# Side-chain swaps in a nanobody designed against a Pseudonocardia excisionase family DNA binding protein

Target sequence: MSSCGSSASNRIDPVADRAEHAAVGRPDDQPLLTTAELARRLNVTSGTVQRWVRTGRIRPTLVTPGNQFRFNLDDVLEQLSQPRKRPD

Starting nanobody (VHH) sequence: QVQLQESGGGLVQAGGSLRLSCAASAALSANTLTGWYRQAPGKERAAAAAALGPGGQVAADSVKGRFTISRDNAKNTVYLQMNSLKPEDTAVYYCAAMDLLDLERRYWGQGTQVTVSS

Backbone model:
Amino acid sequence: MSSCGSSASNRIDPVADRAEHAAVGRPDDQPLLTTAELARRLNVTSGTVQRWVRTGRIRPTLVTPGNQFRFNLDDVLEQLSQPRKRPD
Amino acid sequence: QVQLQESGGGLVQAGGSLRLSCAASAALSANTLTGWYRQAPGKERAAAAAALGPGGQVAADSVKGRFTISRDNAKNTVYLQMNSLKPEDTAVYYCAAMDLLDLERRYWGQGTQVTVSS
Repeated sequence: MSSCGSSASNRIDPVADRAEHAAVGRPDDQPLLTTAELARRLNVTSGTVQRWVRTGRIRPTLVTPGNQFRFNLDDVLEQLSQPRKRPD
Repeated sequence: QVQLQESGGGLVQAGGSLRLSCAASAALSANTLTGWYRQAPGKERAAAAAALGPGGQVAADSVKGRFTISRDNAKNTVYLQMNSLKPEDTAVYYCAAMDLLDLERRYWGQGTQVTVSS
């Protein structure tokens, strides 16, 4: 269930990919991006994206078994638009 | 330092449309994430409604398909087109801009009231 869609298909049920806080169903309109692809889309360097993740400014949509980040572009833009670092 | 000034708010009936403008006092870079935030009556904090940056725009689920951001670099102005307005869209709307290369450099406008009556 969690690894791939089944050929019976169609249990449209949940997608639980990597535990509950990483399990995001694949939207049919938003491919996940690598760090390099995200950097290119945002016109920044991959090092900048890696720094954002390391400092907690953004969280990846998932982390592959090989420890590679994947991002949803809309989710990253939403996270960057939030005033998360407000001192309060 | 960049200053932002919103305009275009007002009273509108449900189902109507409004376009907000956000004029920047200086040119915004191509690496600028611009956004519109709104604070509804009784809420303590403003929430993001929509944002536009390199690579595209996003909108909160409650306004997706109804709100669209655009940017006119020749006029240093960002717009929020709001269609199919609902009473729950009533809020003070704020414009903000942030440089993606320097995330501590954020600029906020002063807000414009939008009231949607039924």

Residues are numbered sequentially along each chain, not by an antibody scheme. Every structure and every effect on binding described here is computed rather than measured.

The site on this excisionase family protein comprises helices and loops in two stretches, Arg41 to Arg57 and Leu73 to Arg84. Its hydrophobic residues include Leu42, Val44, Trp52, Leu77 and Leu80. The starting nanobody's CDR1 meets target Asn43, Leu80 and Ser81; CDR2 meets Arg41, Leu42, Asp74 and Leu77; and CDR3 meets Val44, Trp52, Arg57, Leu80 and Gln82. Framework Tyr37 hydrogen-bonds to the backbone of target Ser81. All swaps are in the binder, and each mutant is built on the current lead, the best design up to that point.

## Glu104Asp

For this binder, Glu104Asp is predicted to help binding. The CDR3 glutamate has no stable contact with the target, whereas the shorter aspartate grazes target Arg57. An acid near that arginine may be electrostatically favorable, although so faint a contact explains little. The mutant becomes the current lead.

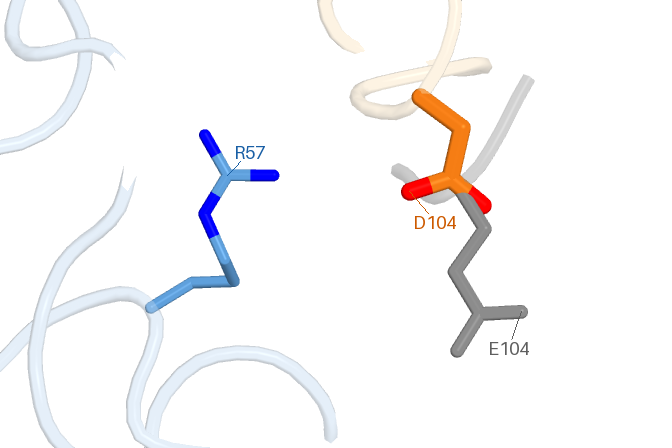
Glu104Asp is shown near target Arg57, with the old side chain in gray, the new one in orange and the target residue in blue. Throughout, dashed lines are the polar contacts of just the one model drawn; the description keeps to bonds found in a majority of the models.

## Asn31Ser/Leu103Tyr

With Asn31Ser/Leu103Tyr, predicted binding moves downward. In the current lead, CDR1 Asn31 hydrogen-bonds to the backbone of target Asn43. CDR3 Leu103 lies against target Trp52, Arg57 and Leu80, and its backbone hydrogen-bonds to that arginine. The mutant cannot be placed reliably on the target. Serine may be too short or tyrosine too bulky, but their effects cannot be separated, and neither is kept.

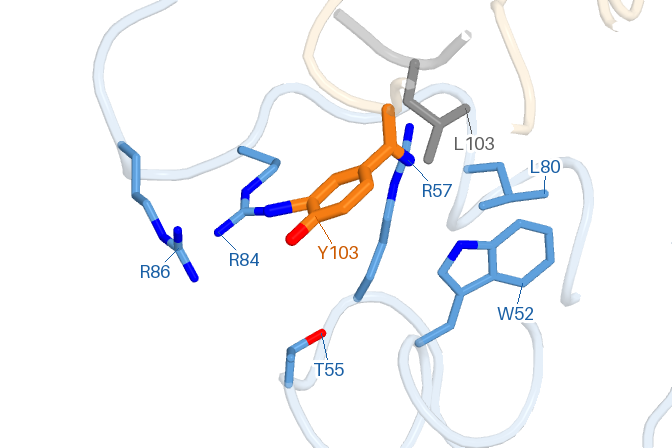
Leu103Tyr is shown among target residues including Trp52, Arg57 and Leu80.

## Leu103Lys

Against the current lead, Leu103Lys is computed to bind far more weakly. No dependable binding geometry emerges for the mutant. Leucine fits among target Trp52, Arg57 and Leu80, where lysine would bring a positive charge into largely nonpolar surroundings and close to an arginine. That mismatch is a likely cause, and leucine stays.

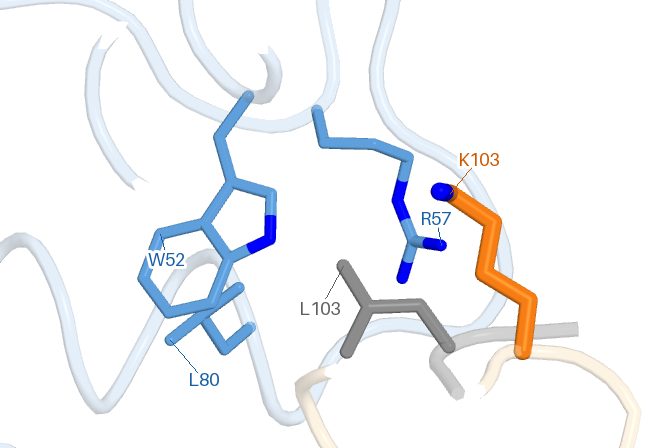
Leu103Lys is laid onto the earlier design's pose, with target Trp52, Arg57 and Leu80.

## Val58Arg/Leu101Met/Arg106Thr

Val58Arg/Leu101Met/Arg106Thr is expected to hinder binding. In CDR2, Arg58 retains valine's contacts with target Asp74 and Leu77, adding salt bridges to Asp74 and Glu78 and a hydrogen bond to the Asp74 backbone. In CDR3, Met101 still touches target Val44, and its backbone gains a hydrogen bond to target Arg51.

Binder Thr106, however, loses arginine's hydrogen bonds to the target backbone at Leu80, Ser81 and Gln82. Binder Leu33 also parts from target Ser81, and binder Leu103 from target Leu80. These losses plausibly outweigh the new polar contacts, though no single swap can be blamed. The current lead is unchanged.

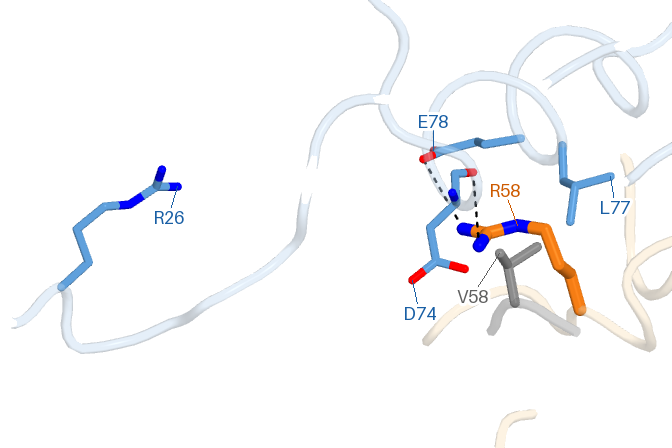
Val58Arg is shown with target Arg26, Asp74, Leu77 and Glu78.

## Leu33Ile

Leu33Ile shifts modelled binding downward. The CDR1 leucine rests on target Leu80 and Ser81, while the isoleucine mutant yields no trustworthy pose. The two side chains are similarly hydrophobic, which suggests that shape matters here: isoleucine branches closer to the backbone and may fit less well. Leucine is retained.

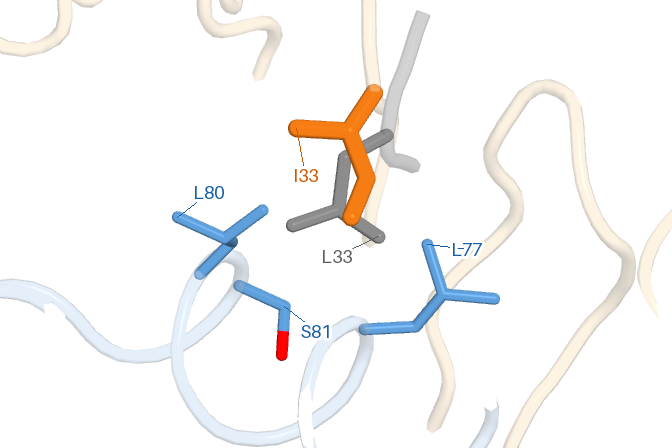
Leu33Ile is shown with target Leu77, Leu80 and Ser81.

## Leu101Gly

Relative to the current lead, Leu101Gly gives weaker predicted binding. Removing this CDR3 side chain removes its contact with target Val44, although neighboring binder Leu100 gains one with target Leu42. Lost hydrophobic surface, and perhaps a more flexible loop, could account for the decline. The swap is dropped.

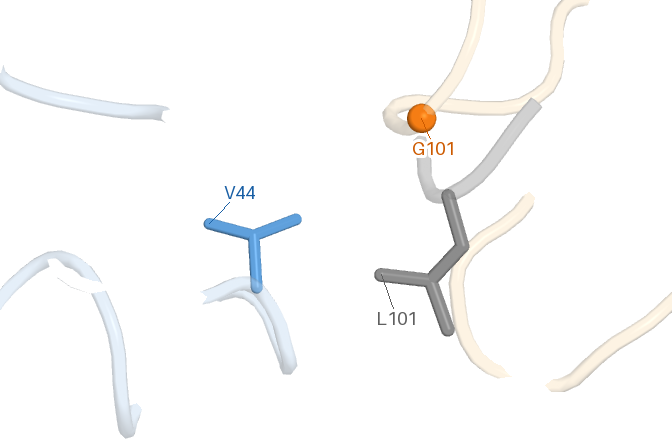
Leu101Gly is shown beside target Val44.

## Arg106Trp

For this nanobody, Arg106Trp is computed to help binding. The CDR3 arginine hydrogen-bonds to the target backbone at Leu80, Ser81 and Gln82. Tryptophan instead lies against target Ser81, Gln82 and Pro83, where a helix gives way to a loop. Aromatic rings often pair well with proline, and covering this surface may be worth more than hydrogen bonds that compete with water. Trp106 is carried forward.

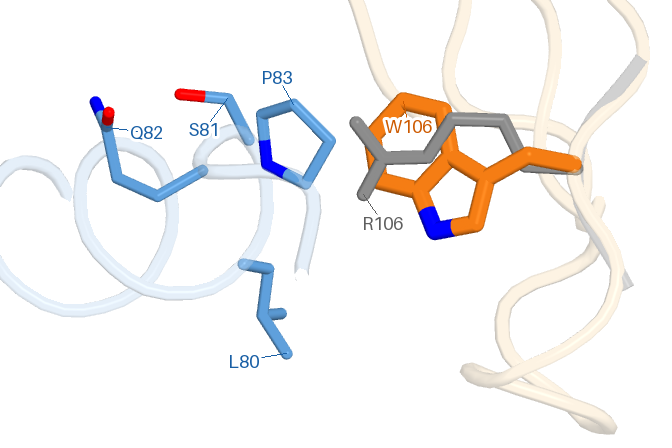
Arg106Trp is shown with target Leu80, Ser81, Gln82 and Pro83, the old binder laid onto the new pose.

## Val58Ile

Val58Ile moves predicted binding in neither direction. Isoleucine preserves the CDR2 contacts with target Asp74 and Leu77 and extends to Glu78. An extra methyl group beside a charged residue may simply offer little. The current lead keeps valine.

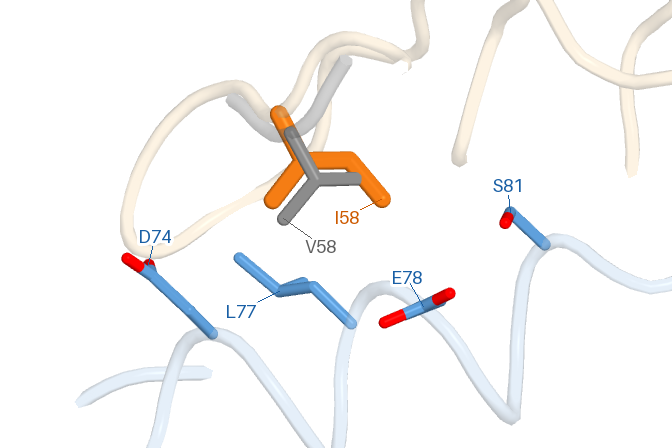
Val58Ile is shown with target Asp74, Leu77, Glu78 and Ser81.

## Leu33Gly/Gln57Tyr/Leu101Val

Compared with the current lead, Leu33Gly/Gln57Tyr/Leu101Val is modelled as a weaker binder. Gly33 gives up leucine's contacts with target Leu80 and Ser81. CDR2 position 57 trades a glancing contact with target Asp74 for one with Leu77. Binder position 101 loses target Val44, while its backbone hydrogen-bonds to target Arg51.

The nanobody also shifts. Its Tyr37 and Leu52 gain packing against target Ser81 and Leu77, respectively, and its Pro54 moves from target Leu42 to Asn43. Binder Val58 loses target Asp74, and binder Leu100 loses target Trp52. Trimming two interface leucines is a plausible cause, but the swaps are not resolved individually. None is kept.

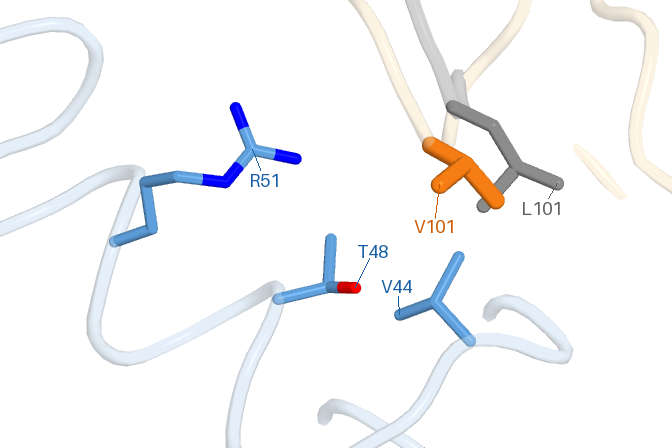
Leu101Val is shown with target Val44, Thr48 and Arg51.

## Gly56Ile/Met98Val

Gly56Ile/Met98Val is predicted to help binding. In CDR2, Gly56 only brushes target Leu77, whereas isoleucine packs against it. In CDR3, Met98 has a marginal contact with target Leu80 that valine lacks.

The pose changes, bringing binder Leu52 onto target Leu42 and binder Leu100 onto target Leu80. Binder Tyr37 loses target Pro83, binder Pro54 loses target Leu42, and the backbone hydrogen bond between binder Gly55 and target Arg41 disappears. Better coverage of the target's leucines may explain the gain, but the credit belongs to the pair. Both swaps enter the current lead.

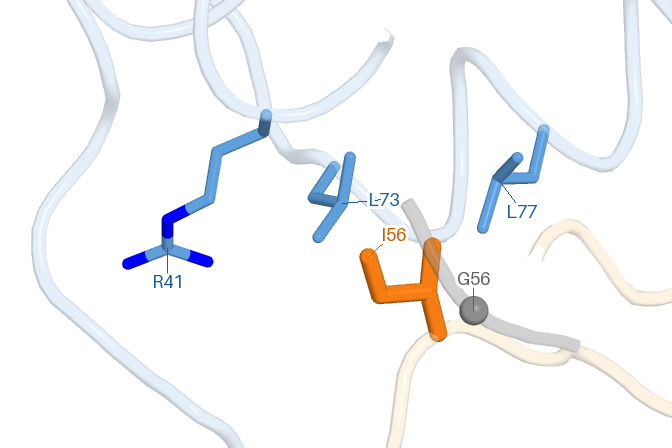
Gly56Ile is shown with target Arg41, Leu73 and Leu77.

## Gln57Arg

Gln57Arg sends computed binding sharply downward. The binder's glutamine lightly touches target Asp74 and Leu77. The arginine replacing it finds no lasting partner, despite that nearby acid, and the nanobody shifts. Losing such slight contacts does not explain so large a drop. The swap is discarded.

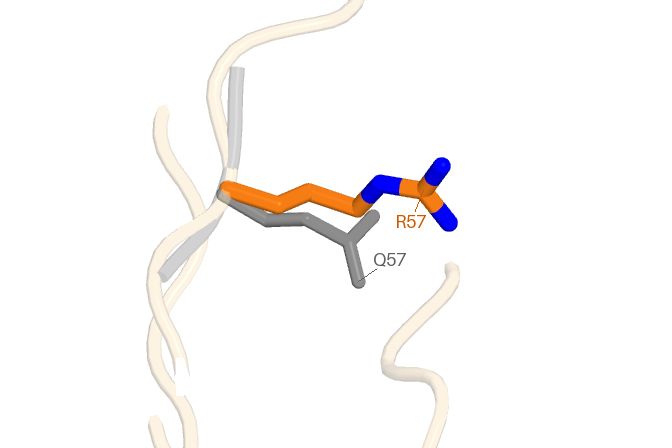
Gln57Arg is shown with the old binder laid onto the new pose and no target residue close enough to draw.

## Gln57Phe

Gln57Phe and the current lead are about equivalent in predicted binding. The pose moves, but phenylalanine, like glutamine, only skims target Asp74 and Leu77. The ring appears to be tolerated without finding a surface to cover. Glutamine stays.

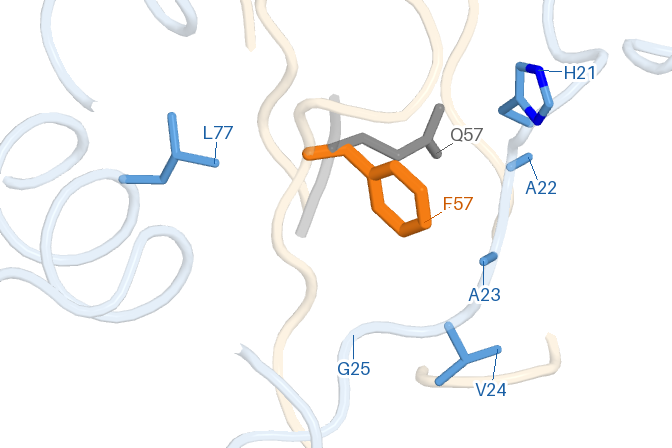
Gln57Phe is shown with target His21 through Gly25 and Leu77, the old binder laid onto the new pose.

## Leu52Val/Val58Ile/Asp99Ser

For this binder, Leu52Val/Val58Ile/Asp99Ser is expected to help binding. In CDR2, Val52 keeps leucine's contact with target Leu42 and adds Leu77, while Ile58 again reaches target Glu78 as well as Asp74 and Leu77. CDR3 position 99 has no persistent target contact before or after.

As the pose adjusts, binder Asn31, Tyr37 and Ile56 gain packing against target Asn43, Pro83 and Arg41, respectively. Binder Leu100 loses target Leu80, and binder Trp106 loses target Gln82. Val58Ile alone is neutral in an earlier background, so the benefit probably involves the other swaps or the combination. All three are carried forward.

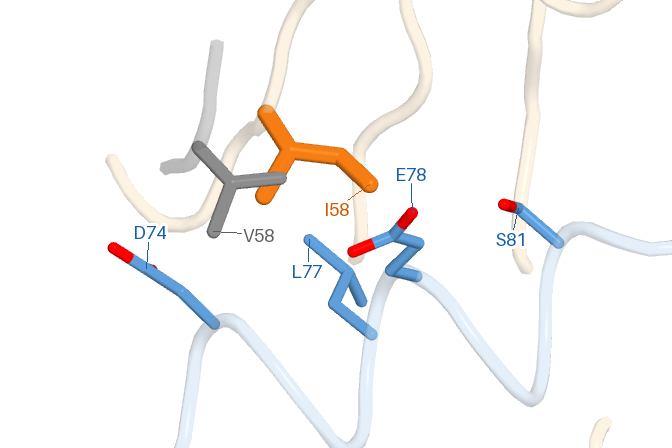
Val58Ile is shown in the triple mutant, with target Asp74, Leu77, Glu78 and Ser81.

## Leu33Phe

With Leu33Phe, the direction of predicted binding is downward. Phenylalanine contacts target Leu80 and Ser81 just as leucine does, so the contacts alone do not explain the result. Together with Leu33Ile, it suggests that this CDR1 position favors leucine's particular shape over hydrophobicity in general. The current lead stands.

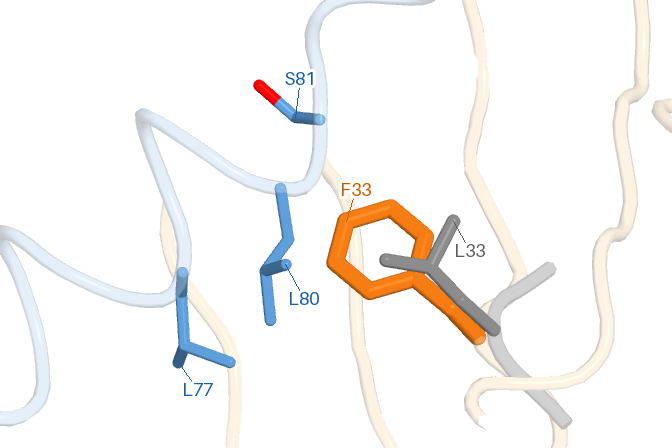
Leu33Phe is shown with target Leu77, Leu80 and Ser81.

## Leu103Asp/Asp104Tyr

Against the current lead, Leu103Asp/Asp104Tyr is modelled as far weaker. Binder Asp103 holds none of leucine's contacts with target Trp52, Arg57 and Leu80. Binder Tyr104 reaches target Arg57 and Leu80 and hydrogen-bonds to the latter's backbone, but forfeits the salt bridge that Asp104 now makes with target Arg84. Binder Leu100 also loses target Val44. The result agrees with Leu103Lys in suggesting that charge is unwelcome at position 103, although the lost salt bridge may contribute. Neither swap is kept.

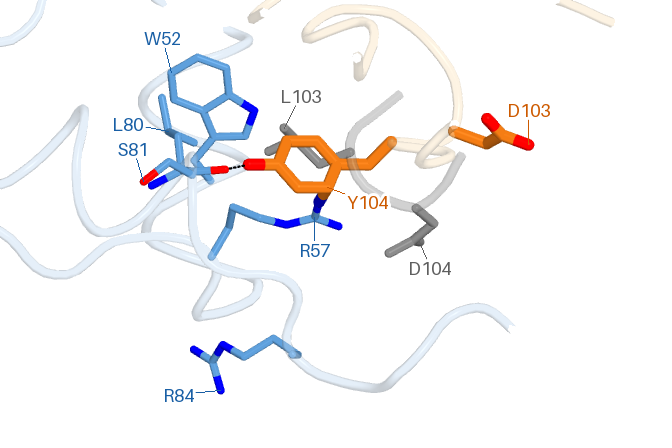
Leu103Asp/Asp104Tyr is shown with target Trp52, Arg57, Leu80, Ser81 and Arg84.

## Ala30Thr

Ala30Thr is predicted to be binding-neutral. The CDR1 alanine scarcely reaches target Asn43, whereas threonine hydrogen-bonds to it. The new bond may do little more than replace bonds to water. Alanine is retained.

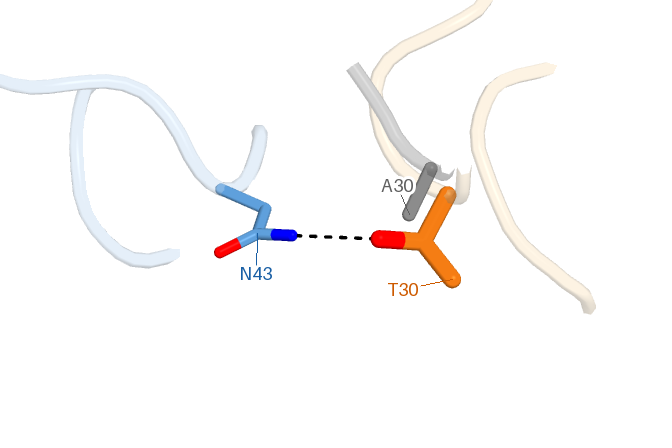
Ala30Thr is shown beside target Asn43.

## Leu52Val/Gly56Ile/Val58Ile/Met98Val/Asp99Ser/Glu104Asp/Arg106Trp

The best design overall carries these seven swaps. Its predicted binding is far better than that of the starting nanobody, and its interface is modelled with confidence.

Final sequence: QVQLQESGGGLVQAGGSLRLSCAASAALSANTLTGWYRQAPGKERAAAAAAVGPGIQIAADSVKGRFTISRDNAKNTVYLQMNSLKPEDTAVYYCAAVSLLDLDRWYWGQGTQVTVSS

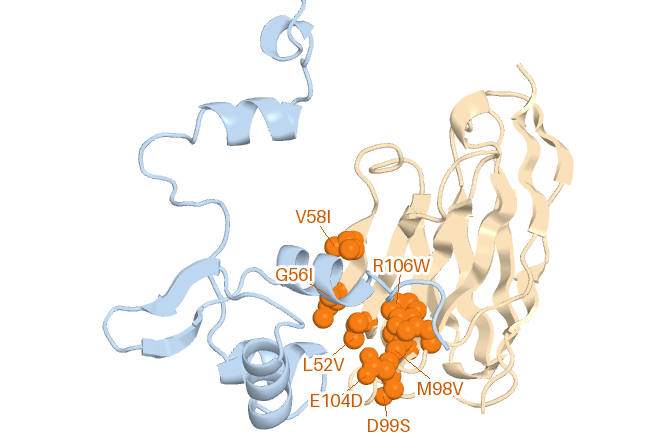
The final complex is shown with the target in pale blue, the binder in pale orange and the side chains that differ from the start as orange spheres.

Against this target, the predictions favor well-fitted hydrophobic side chains supported by a few polar contacts. Leucine is preferred at binder position 103, against target Trp52, Arg57 and Leu80, and at position 33, against target Leu80 and Ser81. Leucine also outperforms glycine at position 101. In CDR2, branched aliphatic residues at 52, 56 and 58 gather around target Leu77, although their benefit appears only in combined swaps. Tryptophan at 106 suits target Ser81 and Pro83, and aspartate at 104 pairs with target Arg84. Binder Leu100 covers target Val44 and Trp52, binder Trp108 meets target Pro83, and binder Asn31 and Tyr37 hydrogen-bond to the target backbone, but none of these four is tested alone.

The predictions disfavor charge at binder position 103, reshaping Leu33, removing the side chain at 101 and placing arginine at 57. They also suggest that an added hydrogen bond or salt bridge is no guarantee of improvement, particularly when existing contacts are lost along the way.